Interviewer: The target is phosphoribosyl-ATP pyrophosphatase from Trichlorobacter lovleyi: MNSNQHILDELYQVILSRKGASPDSSYTASLLHKGVDKILKKVGEEATEVVIAGKGGTDTELIYETADLLYHGLVLLAARDIPADAVWSELQRRFGTSGIVEKAARKE

The starting minibinder is: SLSKKEIAERIVKILAPIIKKNEAASKIAKKAGDPDLALAFSNLADTLKDIKSDVENGKIGPGVLAERLATIARKMKRNFRNLGKLLQ

Here is the predicted structure of the unmutated complex.
């Protein structure tokens, strides 16, 4: 069981819960309200932040920017109505089945 | 006490020179041969312009604004540290 995959599934559910919430109530709700093109721009920007943190940042800065990139990627999936576990399944397909990925069998 | 409109106007006045500072730093980084750093500065300038617009139009709550500005401050600190190293 991979607890890191579990936390990303939980984060994805939080992101989904903010779909349709007031855009003033959270950054996530604001981003989902603004739409896919804005979210795509943020994904590219966060990728740049990962590059900069990787080239000359601290470990903490790189961890922070990597988390930001993953978060915005999940927001993009939510805006496109793509389940996050589709990404985990694709990763599992690439690495086989040796337990590096476990998909939680859960939905609402 | 200040009205929400007056607070927004003061925040906008503070953001304007920060936007210009990042735009200038982008040009310096590009001229010094670091296009990744130049892009990082221009992206922050664009993000600050979006925040400025949201403040002007009343489309951002104070908690969300504070979180976004804290993130930007952290990224600016790193980017200016990297610019300092580039120019040494």
């Amino acid at each position: 069981m991979n607890s890191n995959q579990h936390i990303l599934d939980e984060l994805y559910q939080v992101i989904l819960s903010r779909k349709g919430a007031s855009p003033d109530s959270s950054y996530t709700a604001s981003l989902l309200h603004k739409g896919v093109d804005k979210i795509l721009k943020k994904v590219g920007e966060e990728a740049t932040e990962v590059v900069i943190a990787g080239k000359g940042g601290t470990d903490t800065e790189l961890i922070y920017e990597t988390a930001d990139l993953l978060y915005h990627g999940l927001v993009l999936l939510a805006a496109r109505d793509i389940p996050a576990d589709a990404v985990w399944s694709e990763l599992q397909r690439r690495f086989g089945t040796s337990g590096i990925v476990e998909k939680a069998a859960r939905k609402e | 006490s200040l009205s929400k409109k007056e607070i927004a106007e003061r925040i906008v006045k503070i953001l304007a020179p920060i936007i210009k500072k990042n735009e200038a730093a982008s040009k310096i980084a590009k001229k010094a041969g670091d296009p990744d750093l130049a892009l990082a500065f221009s992206n922050l300038a664009d993000t600050l312009k979006d925040i400025k617009s949201d403040v002007e139009n009343g489309k951002i709550g104070p908690g969300v604004l504070a979180e976004r500005l804290a993130t930007i401050a952290r990224k600016m600190k790193r980017n200016f540290r990297n610019l300092g190293k580039l120019l040494q």

Designer: Every structure and outcome here is computed, with no measured affinity behind it.

Interviewer: The first round puts tryptophan in place of the binder's Asp36 in helix 2 and leucine in place of Asn82 in helix 3. What's the effect on binding?

Designer: Asp36 touches target Val51 and pairs with Lys55; Asn82 grazes target Ile52 and Gly56. The predicted effect is positive, making this the running best. Trp36 rests on target Thr48 and Val51, and Leu82 on Gly56. Added nonpolar contact may outweigh the lost salt bridge, though neither swap is isolated.

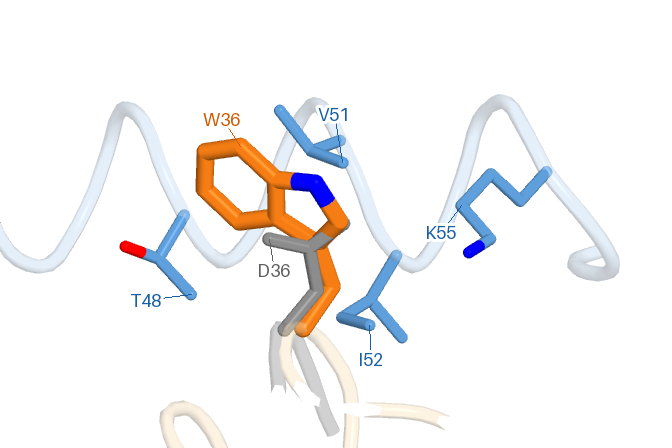
Tryptophan (orange) in place of Asp36 (gray), with target Thr48, Val51 and Lys55 (blue). Each close-up shows one of several predicted models, with close polar atoms joined by dashes; only those that persist from model to model count as bonds in the text.

Interviewer: How would binding shift with glutamate in place of Ser42 and phenylalanine in place of Asn43, in helix 2?

Designer: Ser42 has no stable partner, while Asn43 lies against target Glu45. Binding would likely weaken. Glu42 finds no partner either, and Phe43 meets target Glu45 and Thr48. An oily ring may suit that acidic spot poorly.

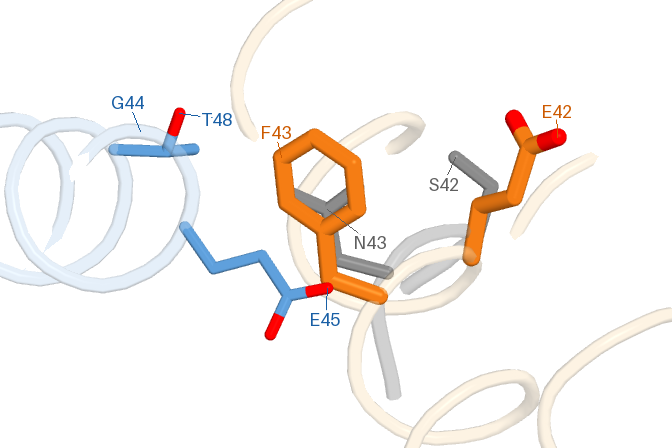
Phenylalanine in place of Asn43 and glutamate in place of Ser42, with target Glu45 and Thr48.

Interviewer: What happens with glutamate in place of Arg78 and histidine in place of Leu82, in helix 3?

Designer: Arg78 forms salt bridges with target Glu49 and Glu65; Leu82 touches Gly56. Predicted binding stays about level, and neither swap is kept. Glu78 faces like charges at target Glu61 and Glu65, but new hydrogen bonds may compensate: His82 to target Glu61, and binder Asn79 to target Glu49.

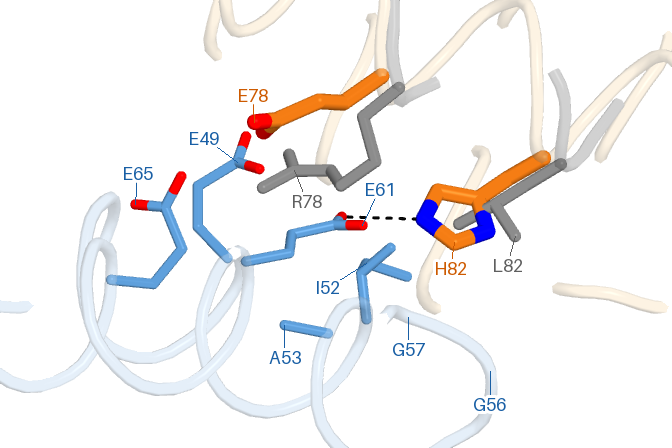
Glutamate in place of Arg78 and histidine in place of Leu82, with target Glu49, Glu61 and Glu65.

Interviewer: Is binding gained or reduced with glutamate in place of Asn43 and serine in place of Asp46?

Designer: In helix 2, Asn43 contacts target Glu45 and Asp46 brushes Lys41. Reduced, by prediction. Glu43 and Ser46 hydrogen-bond to target Thr48 and Lys41 respectively, but repulsion between Glu43 and target Glu49 may cost more.

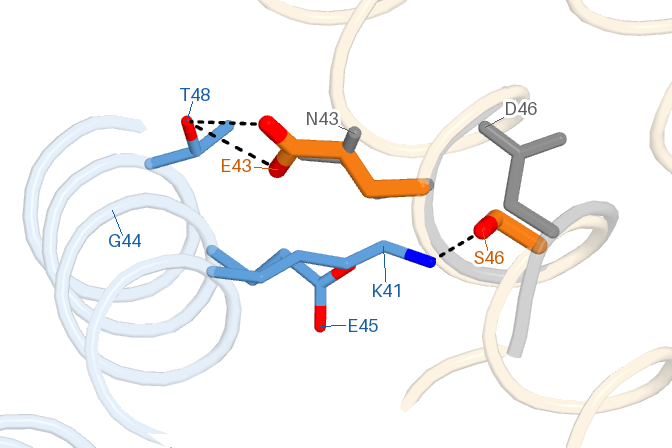
Glutamate in place of Asn43 and serine in place of Asp46, with target Lys41, Glu45 and Thr48.

Interviewer: Gain, loss or no change from tyrosine in place of loop residue Gly61 and alanine in place of Lys85 in helix 3?

Designer: The originals only skim target Asp24 and Gly56, respectively. A predicted loss. Tyr61 settles against Asp24 and Ala85 loses touch, which doesn't readily explain the result.

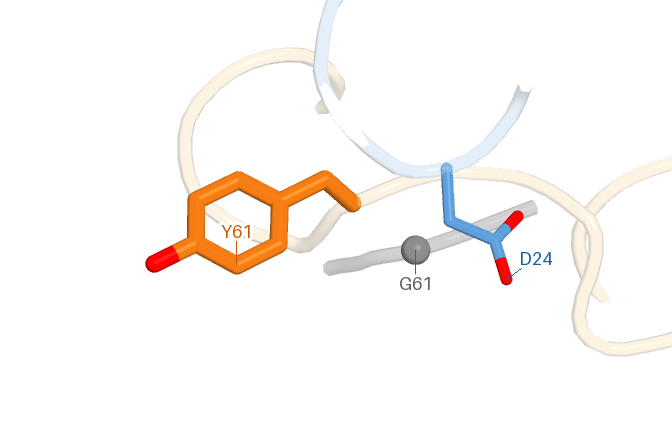
Tyrosine in place of Gly61, with target Asp24.

Interviewer: Does lysine in place of Asn43, with isoleucine in place of Leu82, damage binding?

Designer: Asn43 sits against target Glu45, and Leu82 against Gly56. It does; predicted binding suffers badly. No reliable bound arrangement emerges, so contacts can't say why.

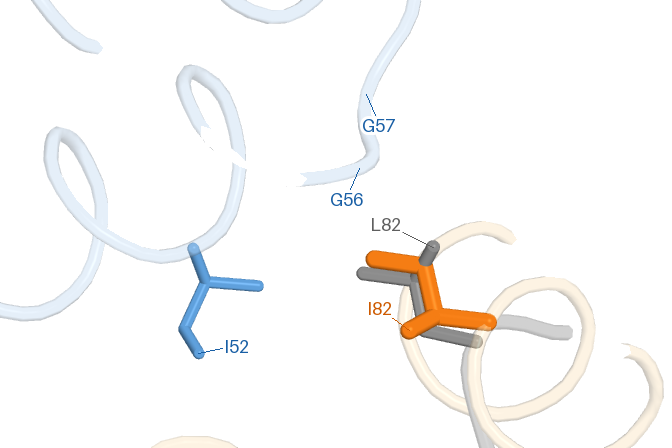
Isoleucine in place of Leu82, with target Ile52 and Gly56.

Interviewer: What's the effect of glutamine in place of Asp34 and histidine in place of Gly61?

Designer: These loop residues graze target Lys55 and Asp24, respectively. Negative, as modelled. Gln34 makes no lasting contact and His61 hardly reaches Asp24, leaving the cause unclear.

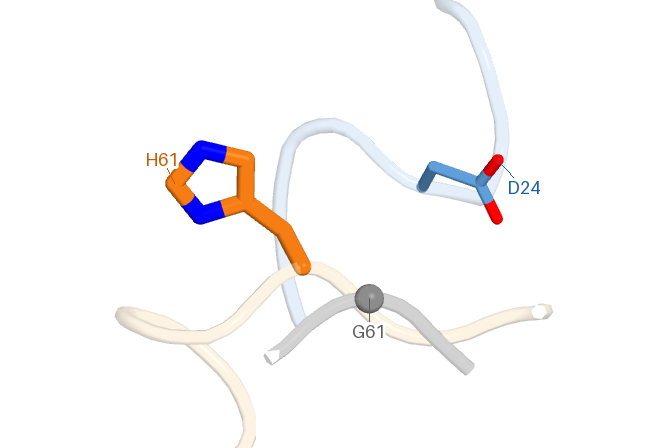
Histidine in place of Gly61, with target Asp24.

Interviewer: How would binding shift with aspartate in place of Thr47 in helix 2 and lysine in place of Gly61?

Designer: Thr47 hydrogen-bonds to target Glu45; Gly61 skims Asp24. It would probably not shift, so the running best stands. Asp47 pairs with target Lys42 but sits near Glu45, while Lys61 leans on target Asp24. Attraction and repulsion may cancel.

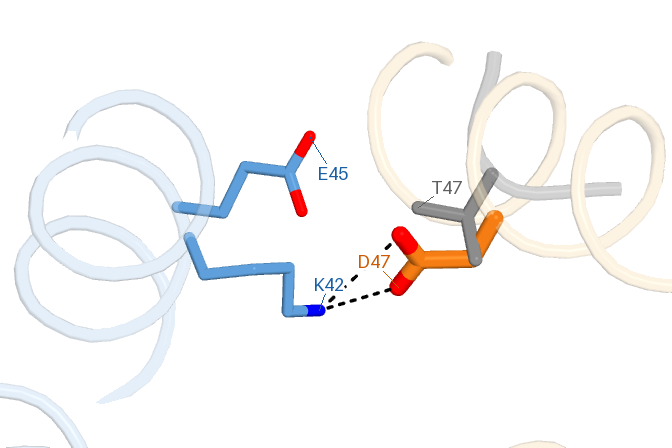
Aspartate in place of Thr47, with target Lys42 and Glu45.

Interviewer: What happens when helix 2 carries aspartate in place of Leu39, leucine in place of Asp46 and glutamate in place of Asp54?

Designer: Leu39 rests on target Thr48, Asp46 brushes Lys41, and Asp54 pairs with Lys34. Predicted binding deteriorates. Glu54 keeps the salt bridge and Leu46 stays marginal, but Asp39 scarcely reaches Thr48, and binder Ala40 and Thr47 lose contacts. Looser packing may be responsible.

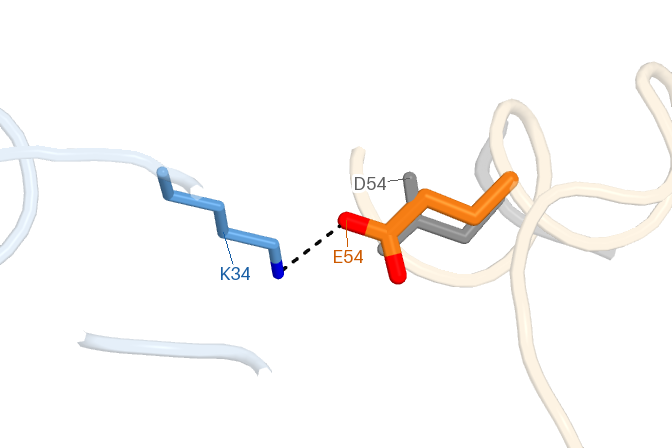
Glutamate in place of Asp54, with target Lys34.

Interviewer: Is binding gained or reduced with aspartate in place of Thr47 and glutamine in place of Arg68 in helix 3?

Designer: Thr47 bonds to target Glu45; Arg68 lies on target Tyr27, near the positive Lys34 and Lys42. Gained, by prediction, and both swaps join the running best. Asp47 again pairs with Lys42, while Gln68 keeps Tyr27 without the repulsion. Since the earlier Asp47 round comes out level, removing that positive charge plausibly matters.

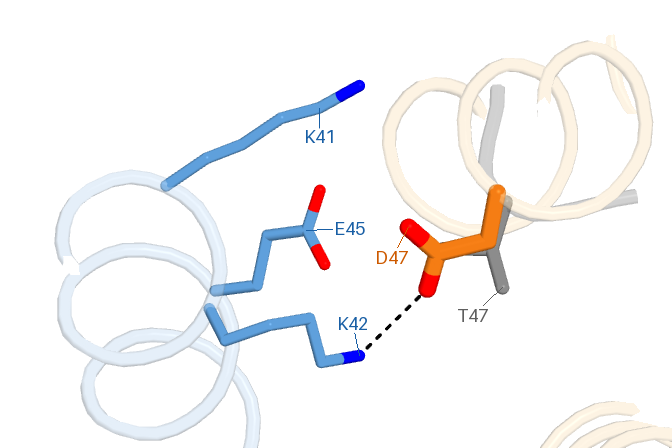
Aspartate in place of Thr47, with target Lys41, Lys42 and Glu45.

Interviewer: Gain, loss or no change from tryptophan in place of Ala40, glutamate in place of Asp50 and methionine in place of Gln68?

Designer: In helix 2, Ala40 touches target Ile52 and Asp50 bridges target Lys38 and Lys41; Gln68 meets Tyr27. A large predicted loss, with no dependable placement of the binder. Tryptophan may overcrowd alanine's space, though any of the three could contribute.

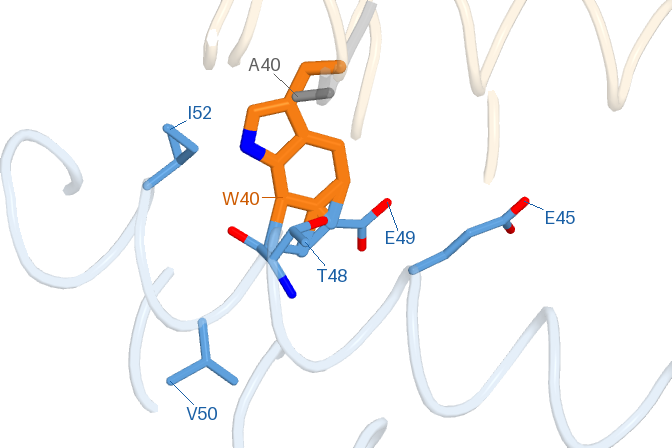
Tryptophan in place of Ala40, with target Thr48, Glu49 and Ile52.

Interviewer: Does tyrosine in place of Asp46, with alanine in place of Asp47, damage binding?

Designer: Asp46 grazes target Lys41, and Asp47 pairs with Lys42. It does; modelled binding suffers greatly. Tyr46 remains peripheral and Ala47 holds nothing. Removing both acids beside these lysines probably sacrifices electrostatic attraction.

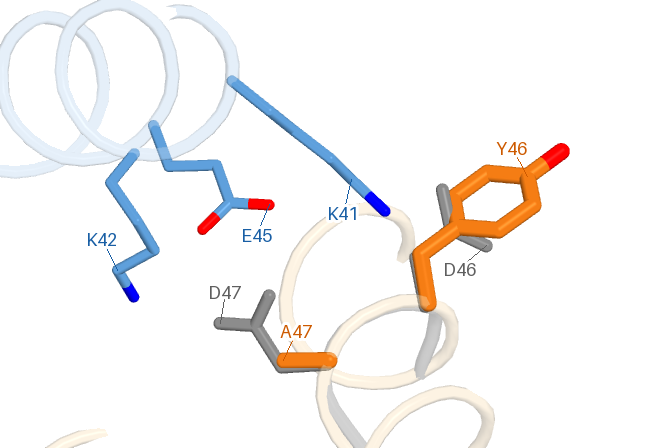
Alanine in place of Asp47 and tyrosine in place of Asp46, with target Lys41, Lys42 and Glu45.

Interviewer: What's the effect of lysine in place of Asn43 and asparagine in place of Lys75 in helix 3?

Designer: Asn43 touches target Glu45; Lys75 bridges target Glu46 and Glu65. Strongly negative, as computed, with no trustworthy complex. Losing those bridges could hurt, but Lys43 features in an earlier steep drop too.

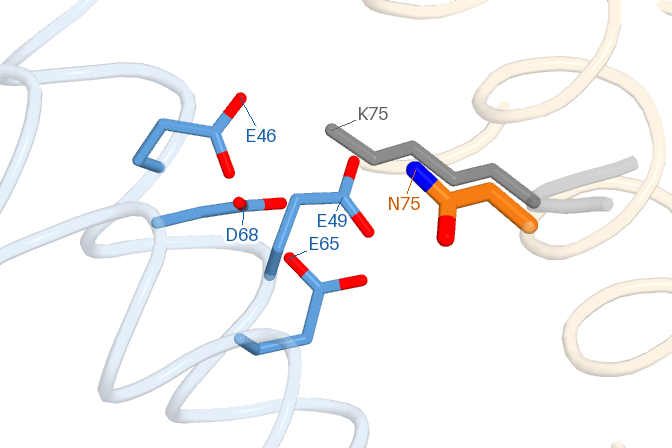
Asparagine in place of Lys75, with target Glu46, Glu49 and Glu65.

Interviewer: How would binding shift with aspartate in place of Pro35 in helix 2, plus histidine in place of Asn79 and alanine in place of Gly84 in helix 3?

Designer: Only Asn79 reaches the target, brushing Glu49 and Ile52. Binding is expected to strengthen, and all three are carried forward. His79 lies against both residues and hydrogen-bonds to Glu49. Asp35 and Ala84 have no stable partners, but alanine might steady its helix, so credit can't be assigned.

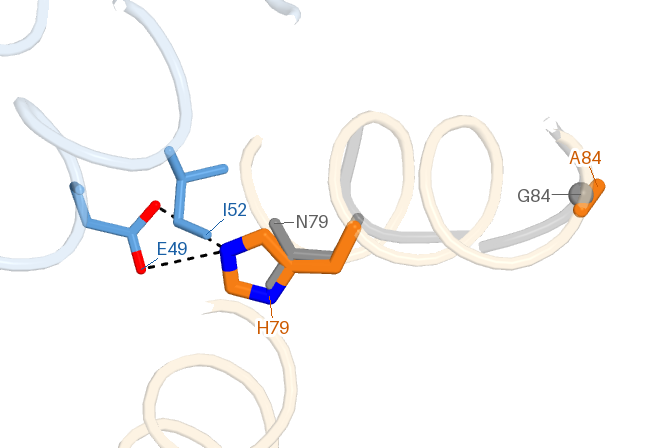
Histidine in place of Asn79 and alanine in place of Gly84, with target Glu49 and Ile52.

Interviewer: What happens with histidine in place of Ala40, arginine in place of Asp47 and tyrosine in place of Val64 in helix 3?

Designer: Ala40 skims target Thr48, Glu49 and Ile52, Asp47 pairs with Lys42, and Val64 nestles against target Asp24, Ser26 and Tyr27. Predicted binding deteriorates sharply, leaving the bound arrangement uncertain. Crowding, or repulsion from Lys42, could be why.

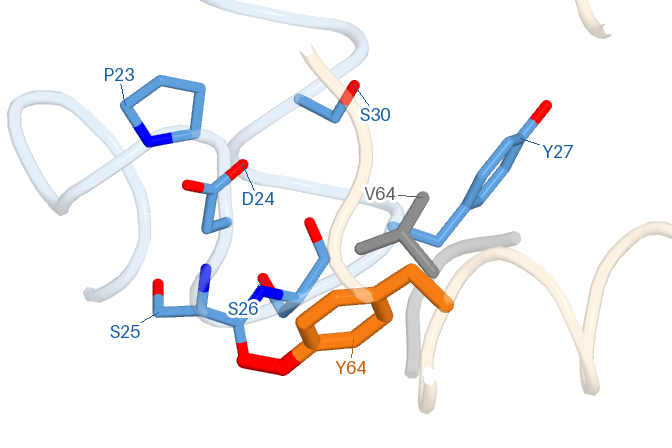
Tyrosine in place of Val64, with target Asp24, Ser26 and Tyr27.

Interviewer: Is binding gained or reduced with glutamate in place of Arg74 and valine in place of Arg81, in helix 3?

Designer: Arg74 rests on target Tyr64 and bridges Glu65 and Asp68; Arg81 pairs with target Glu61. Reduced, by prediction. Neither replacement holds a contact, suggesting this acidic patch favors positive partners.

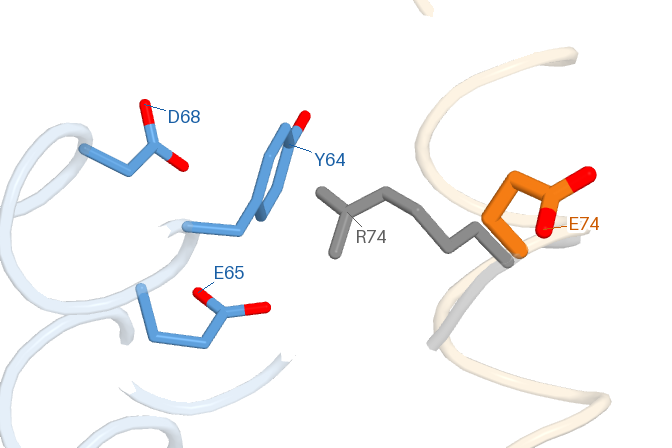
Glutamate in place of Arg74, with target Tyr64, Glu65 and Asp68.

Interviewer: Gain, loss or no change from tyrosine in place of Leu39, glycine in place of Asn43 and asparagine in place of Arg74?

Designer: Leu39 meets target Thr48, Asn43 meets Glu45, and Arg74 holds that acidic patch. A predicted loss. Tyr39 and Gly43 hardly reach their partners, and Asn74 has none. A new salt bridge from binder Lys75 to target Asp68 apparently can't compensate.

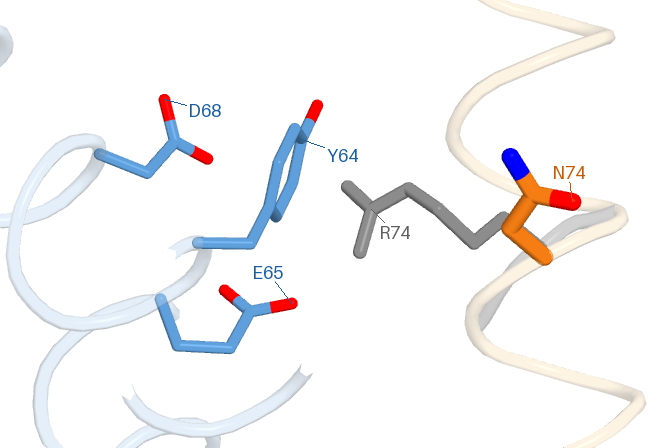
Asparagine in place of Arg74, with target Tyr64, Glu65 and Asp68.

Interviewer: Which design is best overall?

Designer: The one carrying Asp35, Trp36, Asp47, Gln68, His79, Leu82 and Ala84, predicted to bind far better than the start: SLSKKEIAERIVKILAPIIKKNEAASKIAKKAGDDWLALAFSNLADDLKDIKSDVENGKIGPGVLAEQLATIARKMKRHFRLLAKLLQ

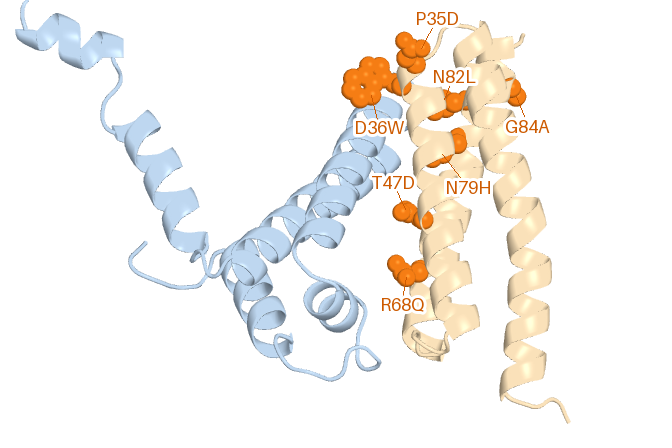
The final complex, with the target pale blue, the binder pale orange and changed side chains as orange spheres.

Interviewer: What does this target want from a binder?

Designer: The predictions favor matched charges. Acids at binder positions 47, 50 and 54 face target Lys42, Lys41, Lys38 and Lys34, while positive side chains at 74, 75, 78 and 81 face target Glu46, Glu49, Glu61, Glu65 and Asp68. Arg78 does appear replaceable when His82 comes too.

They also favor nonpolar contact, with Trp36 and Leu39 around target Thr48, Val64 on target Tyr27 and Leu82 on target Gly56, alongside neutral Gln68 and hydrogen-bonding His79.

They disfavor bulk at binder position 40, stripping the acids from 46 and 47 together, and replacing Leu39, Asn43 or Arg74. Because swaps always come in groups, each single-position preference remains an inference.